# A minibinder against a group II intron maturase-specific domain

The target is a group II intron maturase-specific domain-containing protein from Eubacteriales.

Target sequence: MHEKSYRRFKEKIREITNRNKGISMEYRLKRLNEITVGWINYFSIAKAKARIRSLEEWIRRRLRACIWKQWKKIKTKFINLKKLGVDKQKSWEYANTRKGYWRISKSPILQRTLTNTRLEKLGYKSISKRYQLIH

Starting binder: DEEKEDFLLLDLKEAEENLESVIASGDEQELFDLISDADDLMNDFRRVGNREAFEAAERVKKRAQARLDQ

Here is the predicted structure of the unmutated complex.
């Protein structure tokens, strides 16, 4: 029962974080937060800390892929990487990457620029912090 | 571990879903991106030893390539 509910919860997260879904990042984060906050508040399971941490890493990677796709053009990717503190030469190198969204979302460059704090400032509500608050 | 493999399987399911939409549209850039993502999934499933999922990712890659070649 609980594992089936958890699997269904992960599916909802996957659907809303699909980078090909034609929605704004603002709407995506609103819906994601509604799904995750509701689930965390409803299911208080002891010893889920490691599971929640792994889930959050997966969510953040998917959000980074969504943001990368929304930048779309090489020039936009370059400008945004520079704004986030990447030097000019590396900003051009990464903006011109041939890596797919899956590979680039795991990359150190996106993890250092689209940081956990940055994602929270964009509106993502940390499920690990919510879990710790309630449990 | 099993949790990481489960996330890979969810990502594969999404790649399979996206394939149908991308094939219908024929968007060349989306086809290239999906091929690259399928390659990454194949590598990940090879490392965890899931042959069935590897072959499913390979089918995504092949179908996307076939559409691109049209």
């Amino acid at each position: 029962m609980h594992e089936k509910s958890y699997r269904r919860f992960k599916e909802k997260i996957r659907e809303i974080t699909n980078r090909n879904k034609g929605i704004s990042m603002e709407y995506r984060l609103k819906r994601l937060n509604e799904i995750t906050v509701g689930w965390i508040n409803y299911f208080s399971i002891a010893k889920a800390k490691a599971r929640i941490r792994s889930l959050e890493e997966w969510i953040r990677r998917r959000l980074r892929a969504c943001i990368w796709k929304q930048w779309k053009k090489i020039k936009t990717k370059f400008i945004n990487l520079k704004k986030l503190g990447v030097d000019k030469q590396k900003s051009w190198e990464y903006a011109n990457t041939r890596k797919g969204y899956w590979r680039i979302s795991k990359s150190p460059i996106l993890q250092r620029t689209l940081t956990n704090t940055r994602l929270e400032k964009l509106g993502y509500k940390s499920i690990s912090k919510r879990y710790q608050l309630i449990h | 571990d099993e949790e990481k493999e489960d996330f890979l399987l969810l990502d594969l399911k999404e790649a399979e879903e996206n394939l149908e939409s991308v094939i219908a549209s024929g968007d060349e850039q989306e086809l290239f991106d999906l091929i690259s993502d399928a390659d990454d999934l194949m590598n990940d499933f090879r490392r965890v030893g899931n042959r069935e999922a590897f072959e499913a990712a390979e089918r995504v890659k092949k179908r996307a390539q076939a559409r691109l070649d049209q």

All structures and effects described here come from a structural model, so they are plausible predictions that have not been verified by measurement.

## Binder helix 1 and the surface it faces

The first variant is D6->P, and predicted affinity falls. In the parent, meaning the best design so far, binder D6 forms a salt bridge with target K10. Proline only grazes that lysine, and contacts made by binder K13 and N18 also disappear. The cost probably reflects the missing charge, proline's disturbance of the helix, or both.

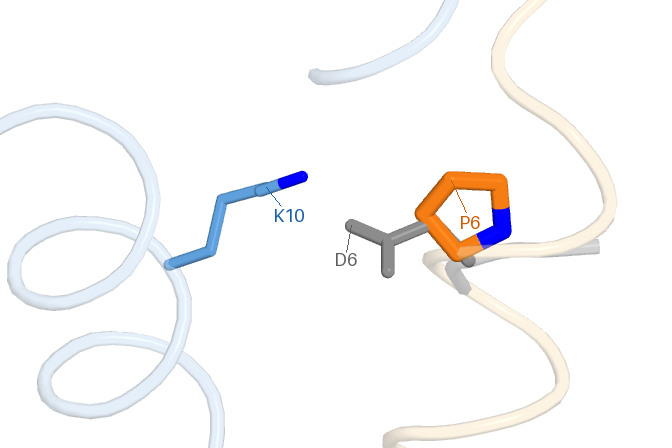
D6->P beside target K10, with the old side chain in gray, the new one in orange and the target in blue. These views use one predicted model apiece and draw its polar contacts as dashes; the text counts only contacts that most of the models share.

L10->V comes out behind in the prediction. Binder L10 lies against target K10, E11, R14 and W58, while the shorter valine reaches only R14 and W58. Less buried surface is a likely cause, and valine's branching near the backbone also suits a helix less well.

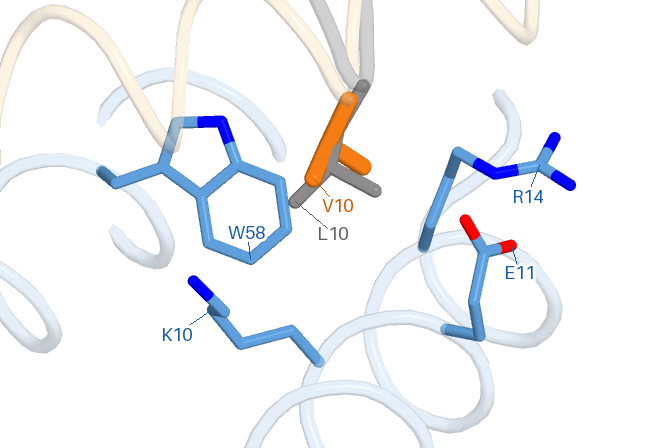
L10->V with target K10, E11, R14 and W58.

With N18->E, predicted affinity is about level, so the parent stays. The binder's asparagine hydrogen-bonds to the target's own N18 and rests against target N20, both in a loop. Glutamate hydrogen-bonds to both, but contacts lapse elsewhere, including the salt bridge from binder E30 to target K69. Extra polar bonding here appears to bring no net gain.

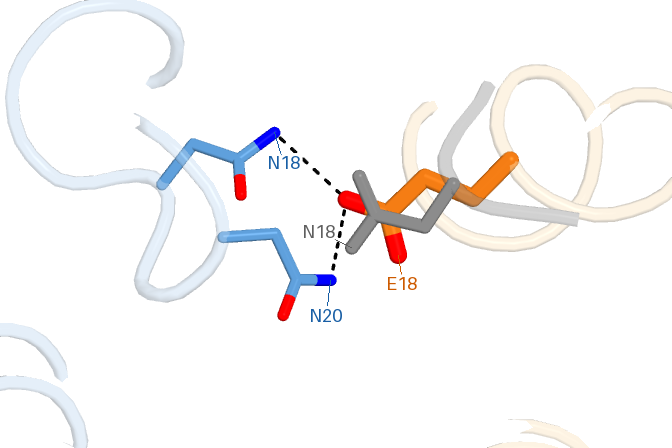
Binder edit N18->E next to target N18 and N20.

K13->H is predicted to be harmless, though without benefit, and is not kept. Binder K13 leans on target E11 and R14, forming a salt bridge with the first while sitting near the like charge of the second. Histidine hardly reaches either, so an attraction and a repulsion may be leaving together.

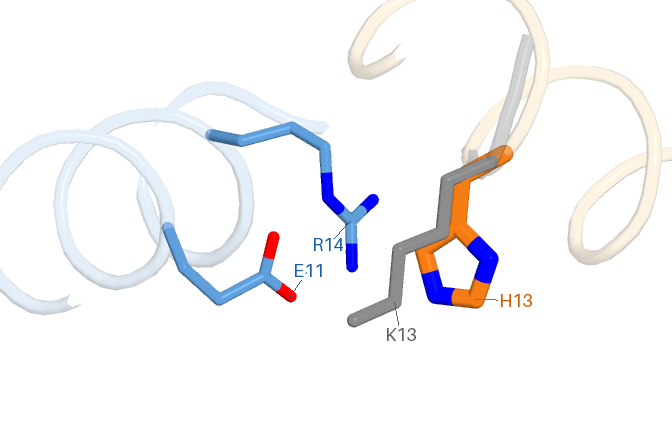
K13->H with target E11 and R14.

For F7->E, predicted affinity falls sharply. The parent's ring nestles among target K10, S54, L55 and W58. With glutamate the model cannot place the binder reliably, so there are no new contacts to read. Presumably a carboxylate, which is costly to strip of water, is a poor partner for the leucine and tryptophan of this patch.

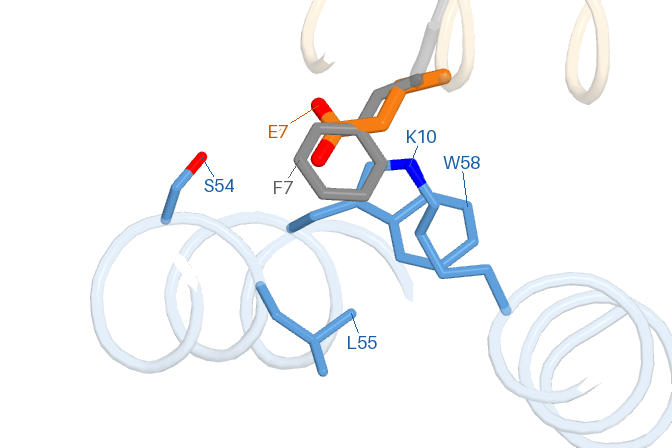
F7->E with target K10, S54, L55 and W58.

E17->A leaves predicted affinity essentially unchanged, and the parent is retained. Alanine gives up the salt bridge to target R14 and makes no lasting contact of its own. That pairing seems dispensable, perhaps because binder E14 also engages the same arginine.

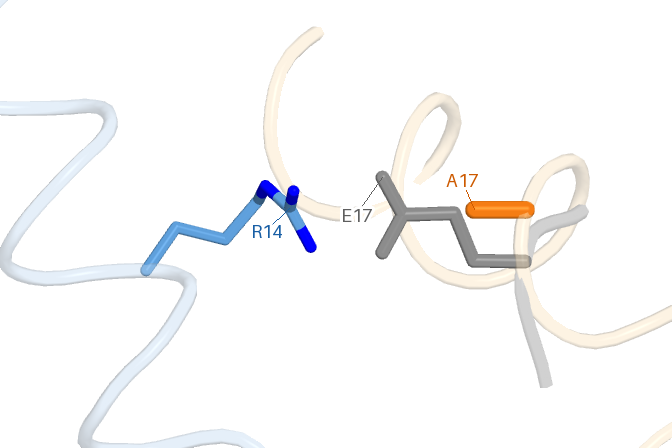
E17->A beside target R14.

L10->F comes out even with the parent in the prediction and is not adopted. The ring keeps all of leucine's partners and adds target R7. Meanwhile, binder E3 loses its salt bridge to target K10, and binder D33 its hydrogen bond to target Y101. There appears to be room for a larger hydrophobic group, with gains and losses possibly cancelling.

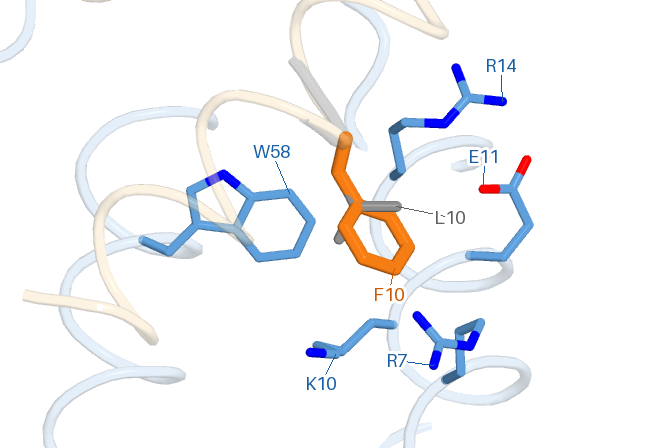
L10->F among target R7, K10, E11, R14 and W58.

F7->P is predicted to be very harmful. The packing of binder F7 against target K10, S54, L55 and W58 gives way to a complex too uncertain to interpret. Proline offers much less hydrophobic reach and lacks the backbone NH that a helix uses for hydrogen bonding, and either could contribute.

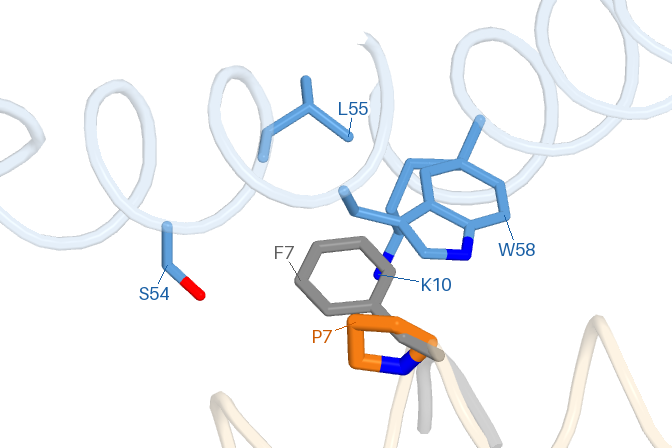
F7->P with target K10, S54, L55 and W58.

The variant L10->S comes out far behind in the prediction. Serine hydrogen-bonds to target R14 but surrenders all of leucine's packing, including that against target W58, and binder K13 and N18 lose contacts too. Taken with valine and phenylalanine, this suggests that the position needs at least leucine's hydrophobic bulk, which a hydrogen bond does not replace.

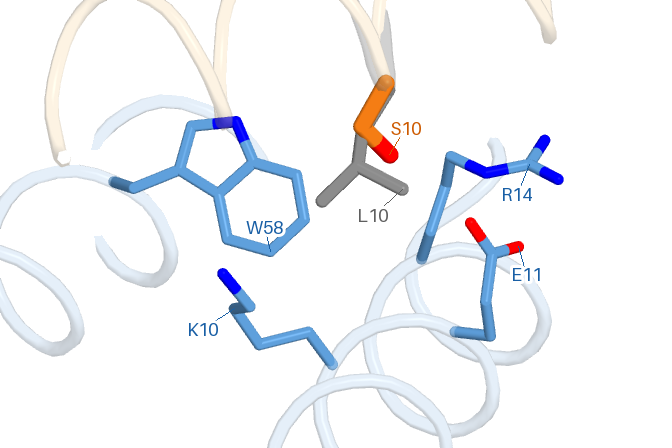
L10->S with target K10, E11, R14 and W58.

L8->V is predicted to be neutral, and leucine stays. Neither side chain holds a persistent contact with the target, which probably explains why a substitution that is costly at binder position 10 passes unnoticed here.

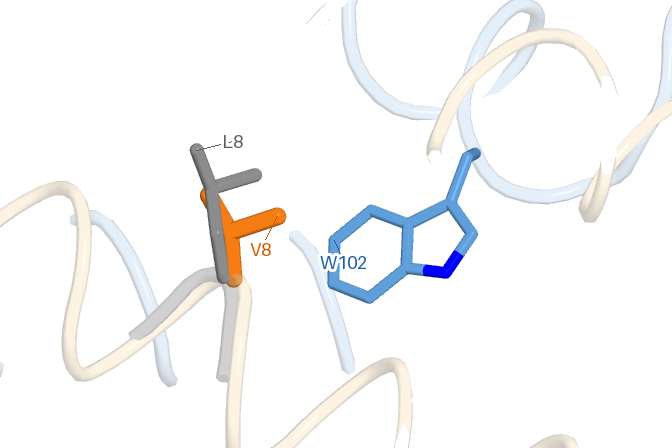
L8->V shown with target W102.

## Binder helix 2 and the target from G100 to K106

After D44->S, predicted affinity holds steady, and the parent is unchanged. Binder D44 only brushes target K106, and serine has no stable partner, so there seems to be little to lose.

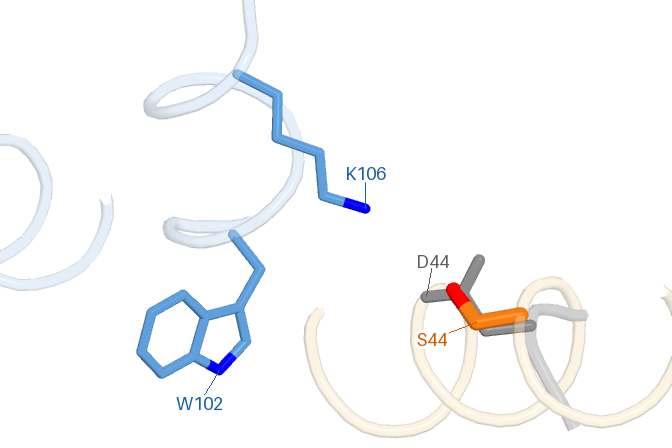
D44->S with target W102 and K106.

D33->Q ties with the parent in the prediction and is set aside. Both residues lie against target Y101 and hydrogen-bond to it, glutamine doing so through the tyrosine's backbone. Preserving that packing may be enough, with no evident need for a negative charge.

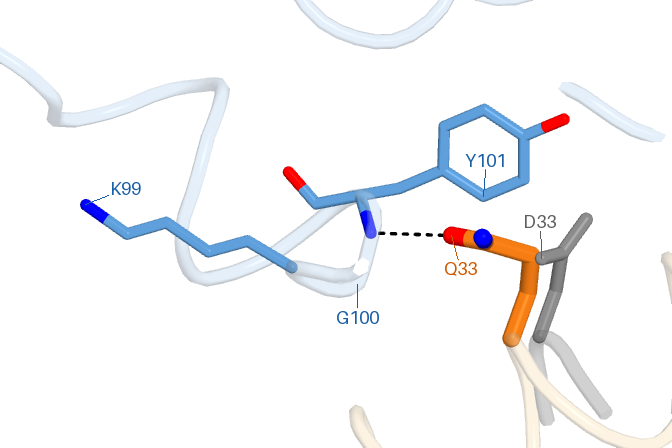
D33->Q beside target K99, G100 and Y101.

The charge reversal D44->R is predicted to be harmless, but offers no advantage and is not kept. Where aspartate skims target K106, arginine brings a like charge close to it. Other contacts reshuffle: binder F32 meets target R98 and binder D33 pairs with target R19, while binder F7 and D11 lose packing against target K10 and W102, respectively. These changes may offset one another, or this edge of the interface may simply matter little.

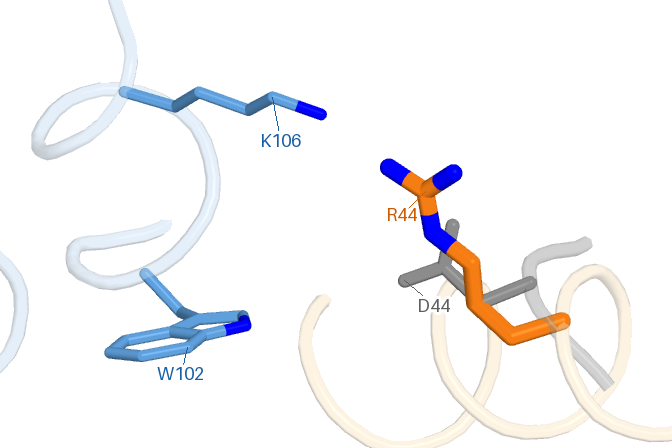
D44->R with target W102 and K106.

## The acidic side chains of binder helix 1

D6->E makes no real difference to predicted affinity, so aspartate remains. The longer acid keeps the salt bridge to target K10. Unlike proline, it preserves both the charge and a normal helical backbone, so the comparison cannot tell us which matters more.

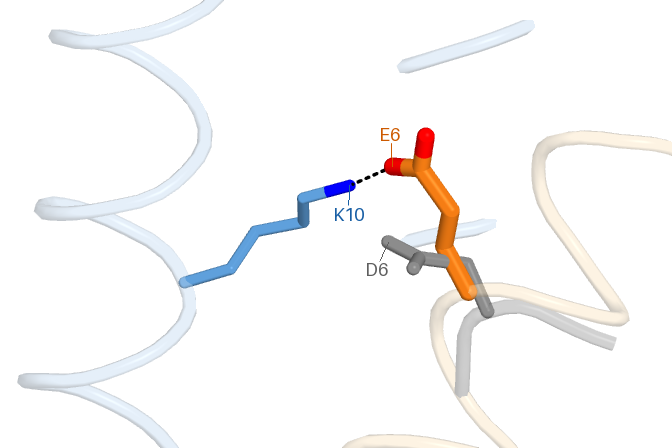
D6->E beside target K10.

E17->L comes out level in the prediction and is not carried forward. The salt bridge to target R14 shrinks to a glancing touch, and binder K13 loses its packing against target E11 and R14. As with alanine, the charge at this position looks optional.

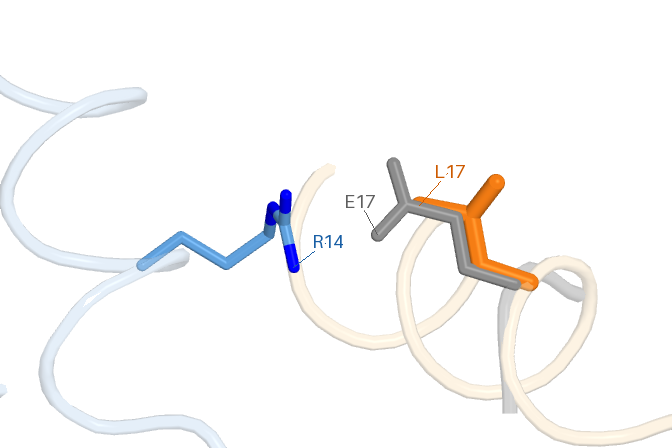
E17->L beside target R14.

With D11->R, predicted affinity falls steeply. Binder D11 forms salt bridges with target R61 and R62, hydrogen-bonds to W58 and sits against W102. Arginine holds none of these, and the binder adopts a different pose. Most likely, a long positive side chain cannot occupy a site lined by the target's own arginines.

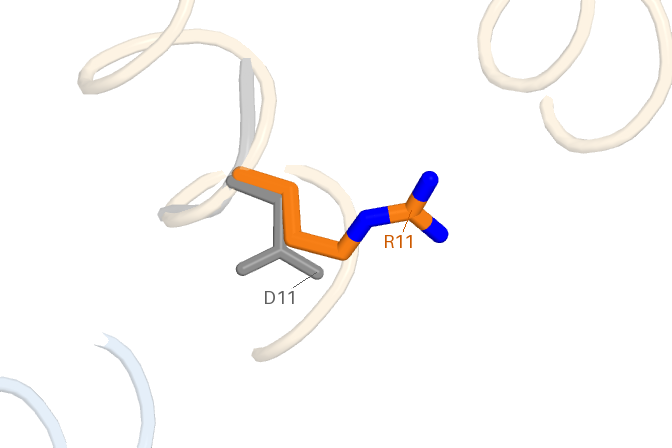
D11->R, with the parent binder superimposed on the new pose.

## The uncharged contacts of binder helix 1

N18->F is predicted to be helpful, and this variant becomes the parent. Phenylalanine gives up the hydrogen bond to target N18 and lies against target N20. Binder K13 also loses its packing with target R14, and binder D33 its hydrogen bond to target Y101. The contacts alone do not explain the gain. The ring may cover the target loop better, while the earlier glutamate variant suggests that hydrogen bonds are worth little here.

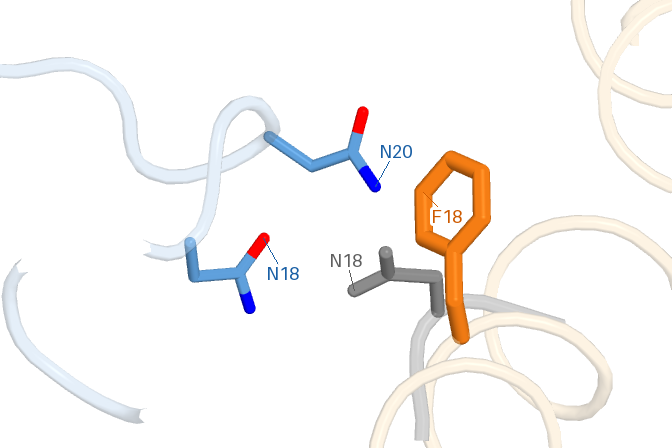
Binder edit N18->F next to target N18 and N20.

When F7->L is added to this parent, predicted affinity rises, and the edit is kept. Leucine retains the packing against target S54, L55 and W58 but no longer reaches K10. Nearby, binder E3 now packs against target Y6 and S54, and binder K4 against S54. A smaller side chain that is still hydrophobic and comfortable in a helix, a combination neither glutamate nor proline offers, may let the start of helix 1 settle closer.

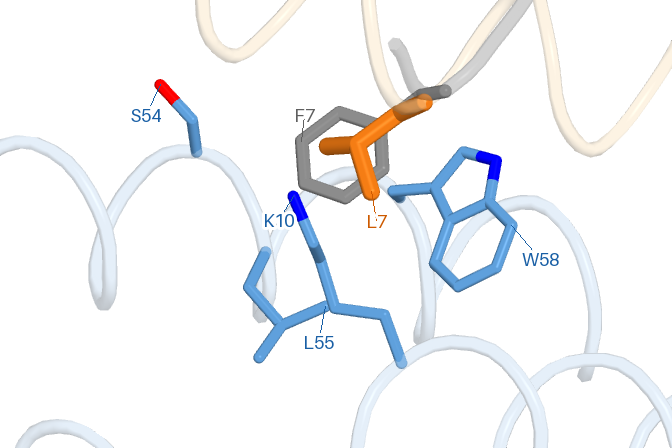
F7->L with target K10, S54, L55 and W58.

## The interface as a whole

The best design carries F7->L + N18->F. It comes out far ahead of the starting binder in the prediction, and its interface is modelled with confidence.

Final binder: DEEKEDLLLLDLKEAEEFLESVIASGDEQELFDLISDADDLMNDFRRVGNREAFEAAERVKKRAQARLDQ

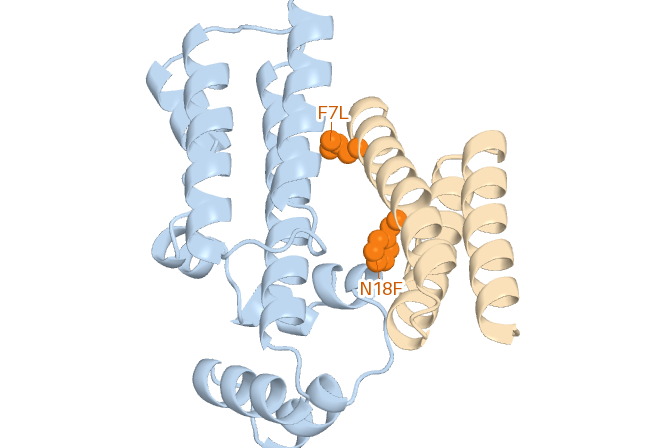
The final complex, with the target in pale blue, the binder in pale orange and the side chains from F7->L + N18->F as orange spheres.

The predictions favor a helix that lays hydrophobic side chains around target W58 and presents acids to the basic residues nearby. Binder positions 7, 10 and 11 appear to carry the interface. Position 7 does best with leucine among the residues tried, and position 10 accepts leucine or phenylalanine. Position 11 is well served by aspartate facing target R61 and R62, although only arginine is compared with it. Farther along, phenylalanine is favored at position 18 against target N20.

Either acid works at binder position 6, while positions 8, 13, 17, 33 and 44 tolerate the substitutions tried. Binder E14 pairs with target R14 and R62, D37 with target R19, and D40 with target R103, but no variant tests their importance. What the predictions disfavor is proline early in helix 1, an acid at position 7, a small or polar side chain at position 10, and a positive charge at position 11.